The target was the putative glutaredoxin-like protein NrdH from Mycoplasmatota.

Target sequence: MSVIMITKDNCPQCNKLKMFLKLALNNKYEKDILIVNRETNTKEYEELTSKYQVLTLPAMIAGDEVLTKTEPSNVVNFLEKHIGKK

Starting antibody Fv, with each chain numbered sequentially: VH: QVQLPESGPRLVKPSETLSLTCSVSGESVSNSDYFWTWIRQHPGKGLEWIGNIYHSGSTNYSPSLKTRLTISIDTSKNQFYLRLNSATAADTAVYYCARLIARKYKGRFVLLGMDVWGQGTTVTVSS VL: DIVMTQSPLSLPVTPGEPASISCRSSQSVVTSDGVKLLDWYLQKPGQSPQLLIYLGWIPHSGVPDRFSGSGSGTYFTLKISRVEAEDVGVYYCMQSRQIPYTFGQGTKVEIK

Co-folded model of the target and the binder:
Amino acid sequence: MSVIMITKDNCPQCNKLKMFLKLALNNKYEKDILIVNRETNTKEYEELTSKYQVLTLPAMIAGDEVLTKTEPSNVVNFLEKHIGKK
Amino acid sequence: QVQLPESGPRLVKPSETLSLTCSVSGESVSNSDYFWTWIRQHPGKGLEWIGNIYHSGSTNYSPSLKTRLTISIDTSKNQFYLRLNSATAADTAVYYCARLIARKYKGRFVLLGMDVWGQGTTVTVSS
Amino acid sequence: DIVMTQSPLSLPVTPGEPASISCRSSQSVVTSDGVKLLDWYLQKPGQSPQLLIYLGWIPHSGVPDRFSGSGSGTYFTLKISRVEAEDVGVYYCMQSRQIPYTFGQGTKVEIK
Repeated sequence: MSVIMITKDNCPQCNKLKMFLKLALNNKYEKDILIVNRETNTKEYEELTSKYQVLTLPAMIAGDEVLTKTEPSNVVNFLEKHIGKK
Repeated sequence: QVQLPESGPRLVKPSETLSLTCSVSGESVSNSDYFWTWIRQHPGKGLEWIGNIYHSGSTNYSPSLKTRLTISIDTSKNQFYLRLNSATAADTAVYYCARLIARKYKGRFVLLGMDVWGQGTTVTVSS
Repeated sequence: DIVMTQSPLSLPVTPGEPASISCRSSQSVVTSDGVKLLDWYLQKPGQSPQLLIYLGWIPHSGVPDRFSGSGSGTYFTLKISRVEAEDVGVYYCMQSRQIPYTFGQGTKVEIK
């Protein structure tokens, strides 16, 4: 199952999450994460943020769960729960 | 678990070569995710980076030590080494080896810190 | 060489209170694409240094939540939200933006 990451441009916290996923996690979840960016995927962004009531960015979505507190340990726990340990 | 004990003579005479070994266990020195690093700490002072080596044998040296410094690696023994020629009293320090996390990123290495350190060994340069 | 300057050099603390340590570099330690090449280490009395924070803000595995890193460019901060007795020791920042990699002078944190 894919995890959806909701982002926008000019978002320092989004950039922190992207760098964490790429460098700290050695990009090991790259193919499991689908990025939906407000500026480049506007329709999907609006549908997903409305459906899951996403109020802050970045956010991660898997099934019926939404992660909005994207600190490193929370992100790892979320990915391990929904994708698995790697 | 990963351990990096340092070993070598604790007393070195001036003008002689300071030689240390870092013996790595729990991790292969051939792992491409890591550089292998020497750090020292002078009495009453802070930390100084000496240099590092990659499994390929590629090295980076502190410019202030470069003319006297050799770092080498033996993948079959899972060890890496420090040689510092022409020792002086200014080389008296605690010497640490450390594992440095590296990621290849856009054609370069990005360094993510030294996550495992040896216990350190004191080397005194004195007549 | 990039000179790393820490402040304060000595930081007496009361357990349960916050602490803040700053690290200033003589030139930027951030790459053009935003990678912050700044680490924080703690050396407890009689011990080897241990990694606390890398990439400016990411806690190393097992580091308590009370430690946080922030900053960019030439100015970085390590914060301890509630100091505990086990947090005593010397804190060092280090840049890996360019060779030679350089440490700050250290900040000695000790209980009042």

All structures, and all gains, losses and neutral effects described here, are computed estimates rather than measurements.

The first mutant, heavy R103Q with light I58G, was predicted to bind far worse than the starting design. Heavy Arg103, in CDR-H3, had hydrogen-bonded to the backbone of target Leu23 and lain against Leu23 and Asn26, while light Ile58, in CDR-L2, had rested on target Phe20. Glutamine is shorter than arginine and glycine has no side chain, so both anchors may have weakened, although the mutant could not be placed reliably on the target.

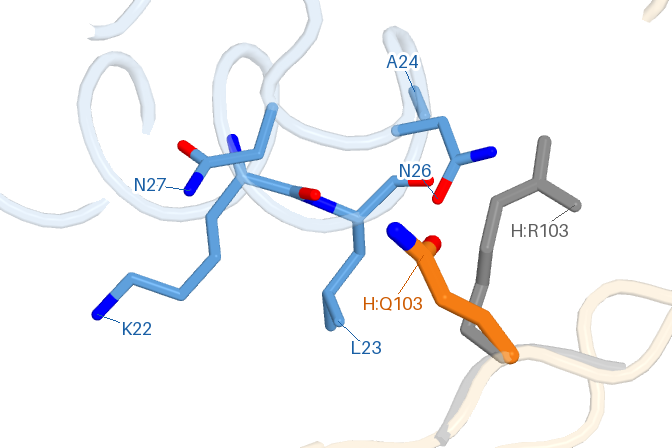
Heavy R103Q overlaid on the earlier pose near target Leu23 and Asn26, with the old side chain gray, the new one orange and target residues blue. Here and below, any dashes link polar atoms that lie close in one sampled model; only those that persist from model to model count as bonds in the text.

Heavy D33H with light L55F gave a large predicted loss. Heavy position 33 grazed target Asn26 with either side chain. Light Phe55 met target Leu23 as the leucine had, and heavy Val110 gained contact with Leu23 too. These contacts did not explain the loss.

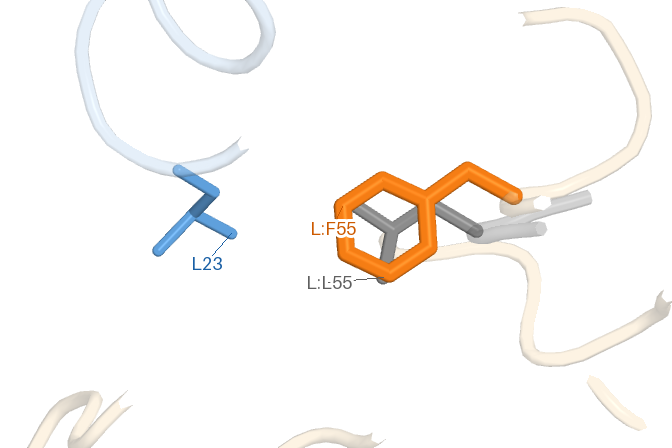
Light L55F beside target Leu23.

With heavy V110S and light W57M, predicted affinity decreased sharply, and no dependable binding mode emerged. Heavy Val110 had only brushed target Leu23, but light Trp57 had spanned target Lys16, Phe20 and Pro72. A flexible methionine probably could not replace the broad, rigid face of tryptophan.

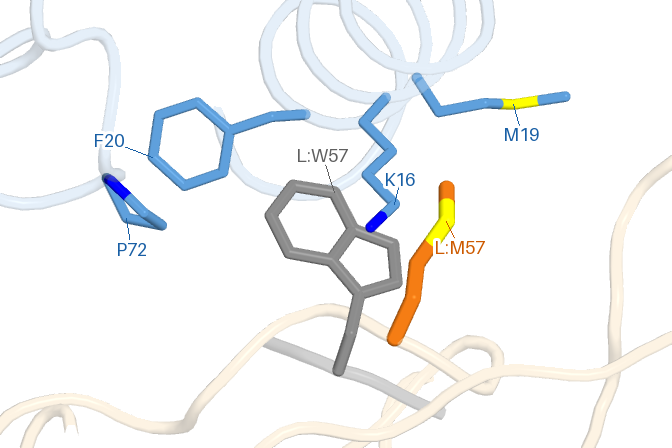
Light W57M with target Lys16, Met19, Phe20 and Pro72.

Heavy L112M with light D33F/Y54I/W57E was computed to be strongly unfavorable. Heavy Leu112 and light Asp33 had been marginal contacts, whereas light Tyr54, a framework residue, had lain against target Ala24. The mutant lost that ring and put a charge in place of light Trp57, beside a largely nonpolar patch. Either could have hurt, but the modelled complex was too uncertain to tell.

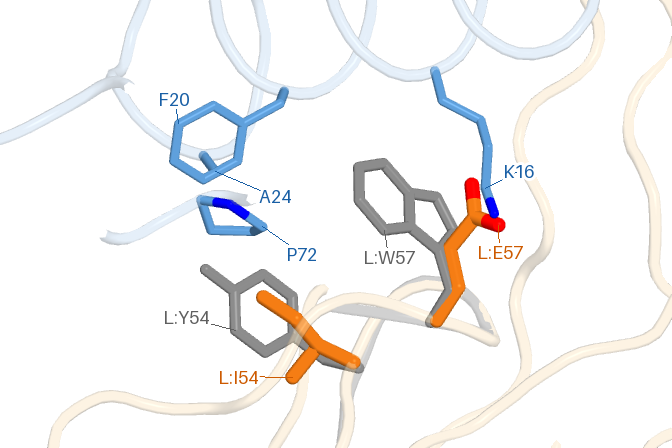
Light Y54I/W57E overlaid on the earlier pose, with target Lys16, Phe20, Ala24 and Pro72.

Light R97L/I99S was predicted to bind better and became the best design so far. Neither CDR-L3 position made lasting contact with the target before or after. The benefit may have been indirect, perhaps through loop shape or the removal of a positive charge.

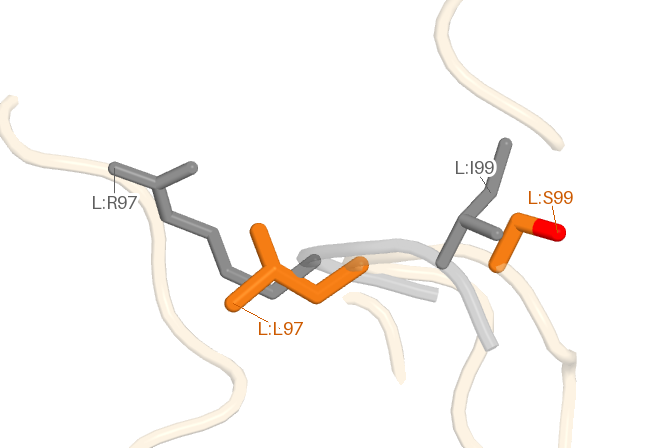
Light R97L/I99S, with no target residue close enough to be drawn.

Light Y54K/I58M brought a large predicted loss against this new best design. Light Met58 still met target Phe20 and also reached Ala24, but light Lys54 gave up the tyrosine's contact with Ala24, and light Leu55 came away from target Leu23. A charged, flexible lysine was probably a poor partner for this nonpolar stretch of helix.

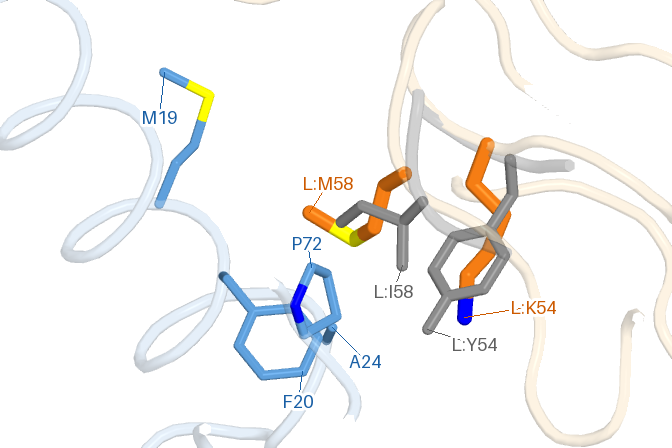
Light Y54K/I58M with target Met19, Phe20, Ala24 and Pro72.

Light I58V/H60A left predicted affinity essentially unchanged and was not carried forward. Valine, branched like isoleucine but one carbon smaller, preserved the contact with target Phe20. Light position 60 had no stable contact in either form, and light Val35 lost its contact with target Met19 at no evident net cost.

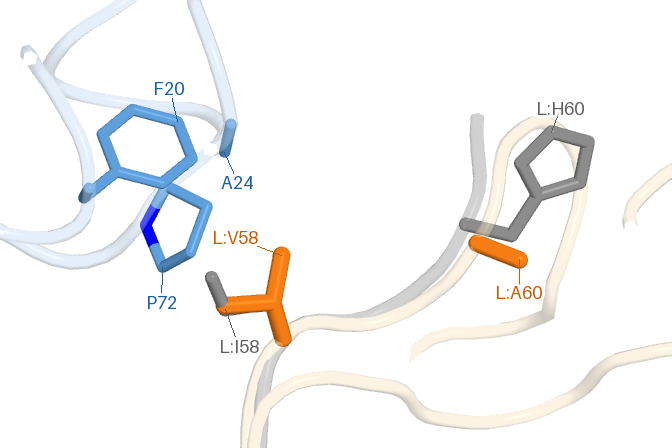
Light I58V/H60A with target Phe20, Ala24 and Pro72.

Heavy Y105F with light K36M increased predicted affinity, and both substitutions were kept. Heavy Phe105 covered target Met19, Lys22 and Leu23 just as the tyrosine had, suggesting that the hydroxyl was dispensable. Light position 36, in CDR-L1, still made no lasting contact, but nearby light Asp33 gained a backbone hydrogen bond with target Asn15. Removing a lysine may also have helped near a lysine-rich target helix, though neither substitution could be credited alone.

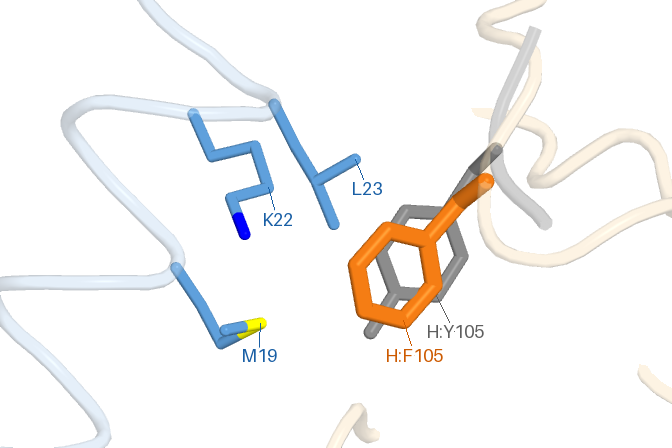
Heavy Y105F with target Met19, Lys22 and Leu23.

Heavy F105E/L112M with light Y54F/P59E was predicted to bind much worse than the best design so far. Heavy Glu105 formed a salt bridge with target Lys22 but no longer covered Met19, and the bond between light Asp33 and target Asn15 disappeared. Heavy Met112 pressed closer to target Leu23 and Ala24, light Phe54 kept Ala24, and light position 59 still skimmed target Pro72. A surface salt bridge competes with water and may have been a poor trade for aromatic packing.

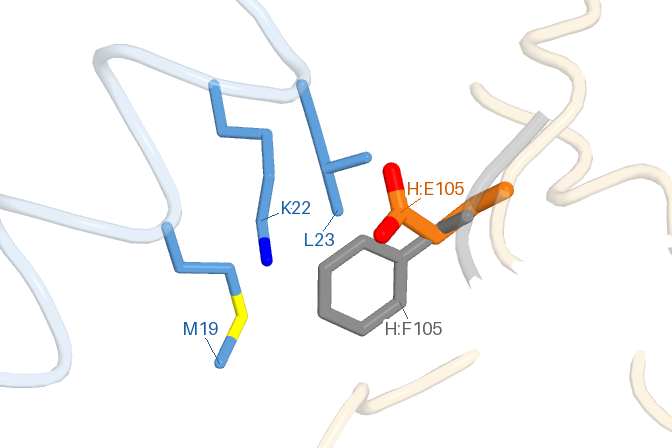
Heavy F105E with target Met19, Lys22 and Leu23.

Heavy L112Y with light Y54M/W57V/I58K produced a steep predicted loss and no trustworthy model of the complex. The light substitutions replaced the side chains that had covered target Phe20, Ala24 and Pro72, removing aromatic rings and adding a charge. This probably dismantled the nonpolar contact surface, while the bulkier heavy Tyr112 may have crowded its edge.

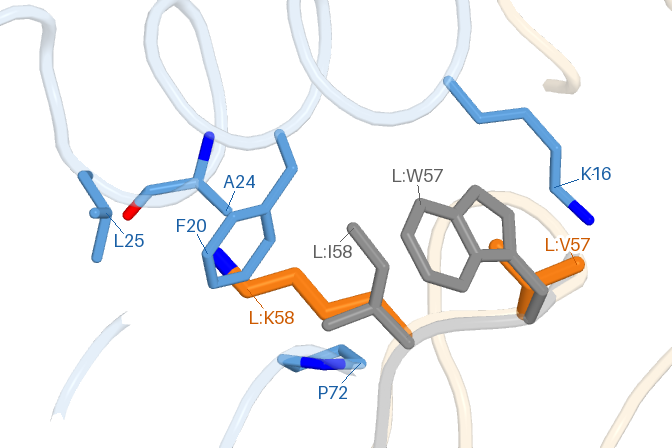
Light W57V/I58K overlaid on the earlier pose, with target Lys16, Phe20, Ala24 and Pro72.

For light L55F/W57A, predicted affinity decreased greatly. Light Phe55 held on to target Leu23, but light Ala57 kept none of the tryptophan's contacts with target Lys16, Phe20 and Pro72, presumably because a methyl group was too short. CDR-L1 loosened as well, with light Asp33 losing target Asn15 and light Val35 losing Leu23.

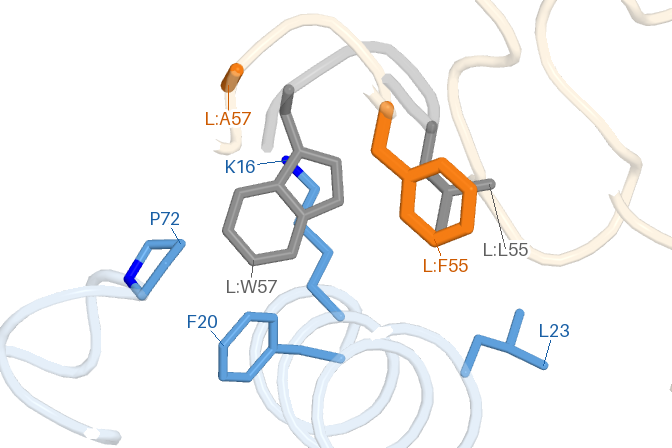
Light L55F/W57A with target Lys16, Phe20, Leu23 and Pro72.

Heavy I101P/L111F with light V29L/I58V was computed to be favorable and became the best design so far. Only light Val58 engaged the target directly, meeting Pro72 as well as Phe20. Light Met36 now lay against target Lys16, although the bond from light Asp33 to target Asn15 was lost and light Leu55 eased off target Leu23. Because I58V had been part of a neutral mutant earlier, the other substitutions may have contributed by shaping CDR-H3 and CDR-L1.

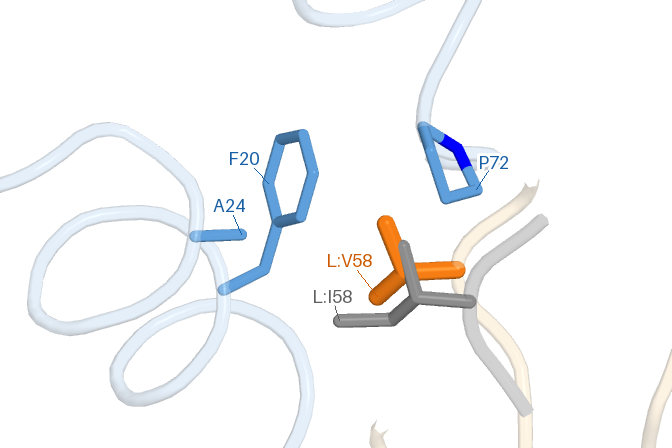
Light I58V with target Phe20, Ala24 and Pro72.

Heavy F105V with light V58F gave a large predicted loss. Heavy Val105 only skimmed target Lys22 and Leu23 and missed Met19. Light Phe58 spread over target Lys16, Met19 and Phe20, while light Trp57 lost Phe20 and Pro72 and light Met36 lost Lys16. Light Leu55 regained target Leu23, but the new ring appeared to have displaced its neighbors.

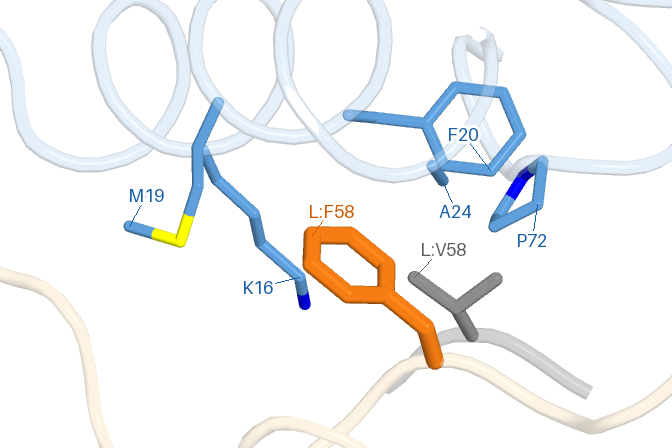
Light V58F with target Lys16, Met19, Phe20, Ala24 and Pro72.

Heavy R103K with light D33S/Y54K/L55F was predicted to bind far worse. Heavy Lys103 retained the packing and the hydrogen bond to target Asn26 that arginine made in the best design so far, but not the bond to the Leu23 backbone, suggesting that charge alone could not replace the guanidinium group. Light Lys54 again lost target Ala24, light Ser33 stayed marginal, and light Phe55 sat more firmly on target Leu23 and Ala24 without rescuing the mutant.

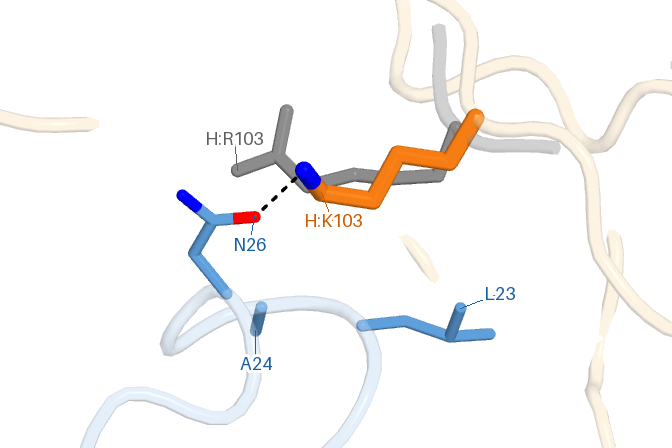
Heavy R103K with target Leu23, Ala24 and Asn26.

Light V35T/Y54W was computed to be highly unfavorable. Light Val35 had nestled against target Met19 and Leu23, which threonine merely grazed, plausibly because its hydroxyl suited these nonpolar side chains less than a methyl did. Light Trp54 kept target Ala24 and light Asp33 moved onto target Met19, so any cost of the larger ring was not apparent from the contacts.

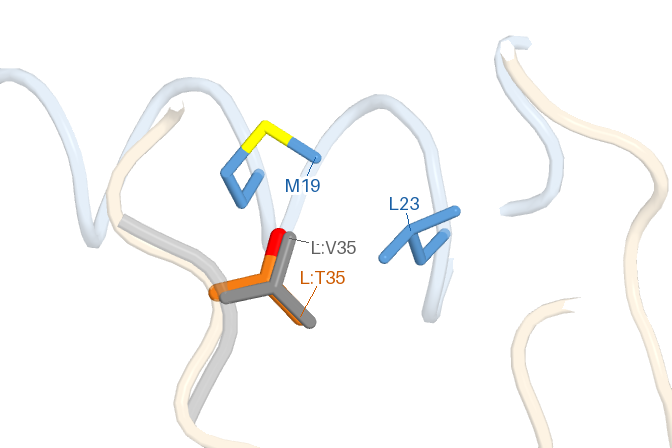
Light V35T with target Met19 and Leu23.

Heavy R103G with light W57F caused a sharp decrease in predicted affinity. Heavy Gly103 lost the hydrogen bonds to target Leu23 and Asn26 and nearly all the packing, a likely source of the loss. Light Phe57 kept target Lys16, Phe20 and Pro72, exchanging Glu71 for Met19. Light Leu55 regained target Leu23, but light Val35 lost it and light Met36 left target Lys16.

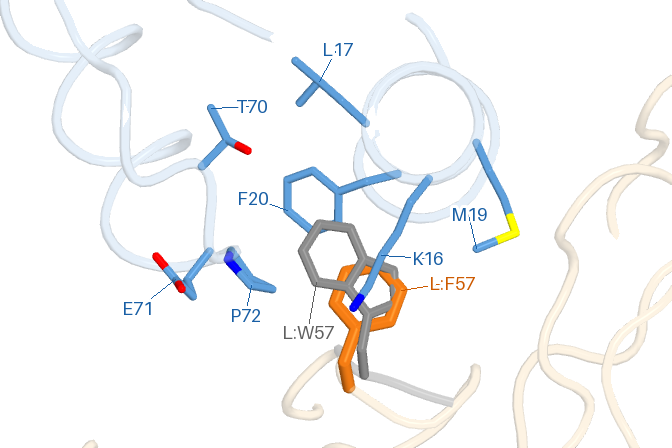
Light W57F with target Lys16, Met19, Phe20, Glu71 and Pro72.

Light D33Q/M36D/W57Y/P59Y was predicted to bind much worse. Light Tyr57 hydrogen-bonded to the backbone of target Lys16 but lost Phe20 and Glu71. Light Asp36 did not engage Lys16 despite its opposite charge, and light Tyr59 lost the proline's contact with target Pro72. New contacts from light Gln33 to target Met19 and heavy Leu112 to target Leu23 apparently could not repay the lost packing.

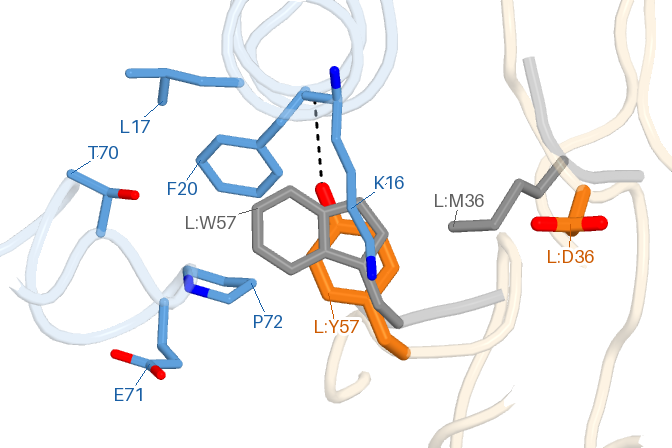
Light M36D/W57Y with target Lys16, Phe20, Glu71 and Pro72.

Light G34N/M36S/Y54W/V58Q led to a large predicted loss, with no reliable placement on the target. Light Met36 and Val58 had offered nonpolar surface to target Lys16, Phe20 and Pro72, which serine and glutamine would probably match poorly. The substitutions also added bulk at light Gly34, near target Asn15 and Met19, and at light Tyr54, beside target Ala24.

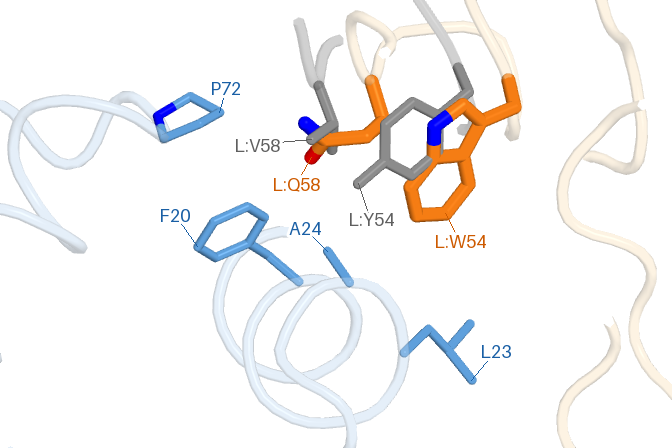
Light Y54W/V58Q overlaid on the earlier pose, with target Phe20, Leu23, Ala24 and Pro72.

The best design overall carried heavy I101P/Y105F/L111F and light V29L/K36M/I58V/R97L/I99S. It was predicted to bind far better than the starting design, and its interface was modelled with confidence.

Final sequence: VH: QVQLPESGPRLVKPSETLSLTCSVSGESVSNSDYFWTWIRQHPGKGLEWIGNIYHSGSTNYSPSLKTRLTISIDTSKNQFYLRLNSATAADTAVYYCARLPARKFKGRFVFLGMDVWGQGTTVTVSS VL: DIVMTQSPLSLPVTPGEPASISCRSSQSLVTSDGVMLLDWYLQKPGQSPQLLIYLGWVPHSGVPDRFSGSGSGTYFTLKISRVEAEDVGVYYCMQSLQSPYTFGQGTKVEIK

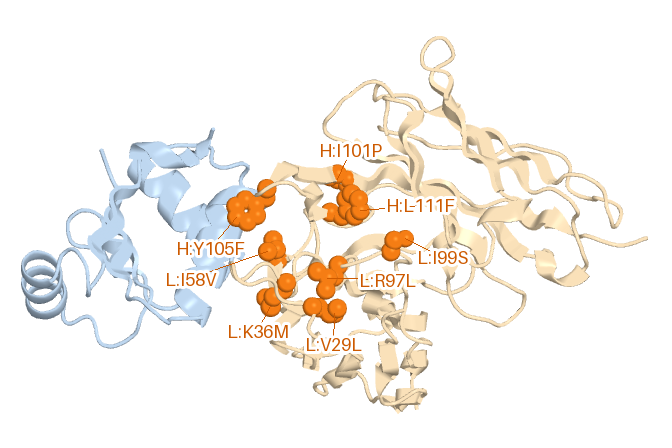
The final complex, with the target pale blue, the binder pale orange and side chains that differ from the start as orange spheres.

The predictions favored a largely nonpolar surface against the target helix from Lys16 to Ala24 and against nearby Pro72. On the light chain, that meant tryptophan at 57 across target Lys16, Phe20, Glu71 and Pro72, a small branched valine or isoleucine at 58 on Phe20, and tyrosine at 54 on Ala24. Light Val35, Met36 and Pro59 completed the surface. On the heavy chain, they favored arginine at 103 to hydrogen-bond with the target Leu23 backbone and Asn26, an aromatic ring at 105 over target Met19, Lys22 and Leu23, and valine at 110 against Leu23.

Every mutant that replaced heavy Arg103 or light Tyr54, Leu55 or Trp57 was predicted to bind far worse, although substitutions always came in groups and individual blame remained an inference. The predictions also argued against charged or polar groups at the nonpolar contacts, and against a bulky ring at light 58, even when a new salt bridge or contact appeared. The predicted gains came from mutants that paired intact or conservatively changed contact residues with substitutions in the surrounding loops.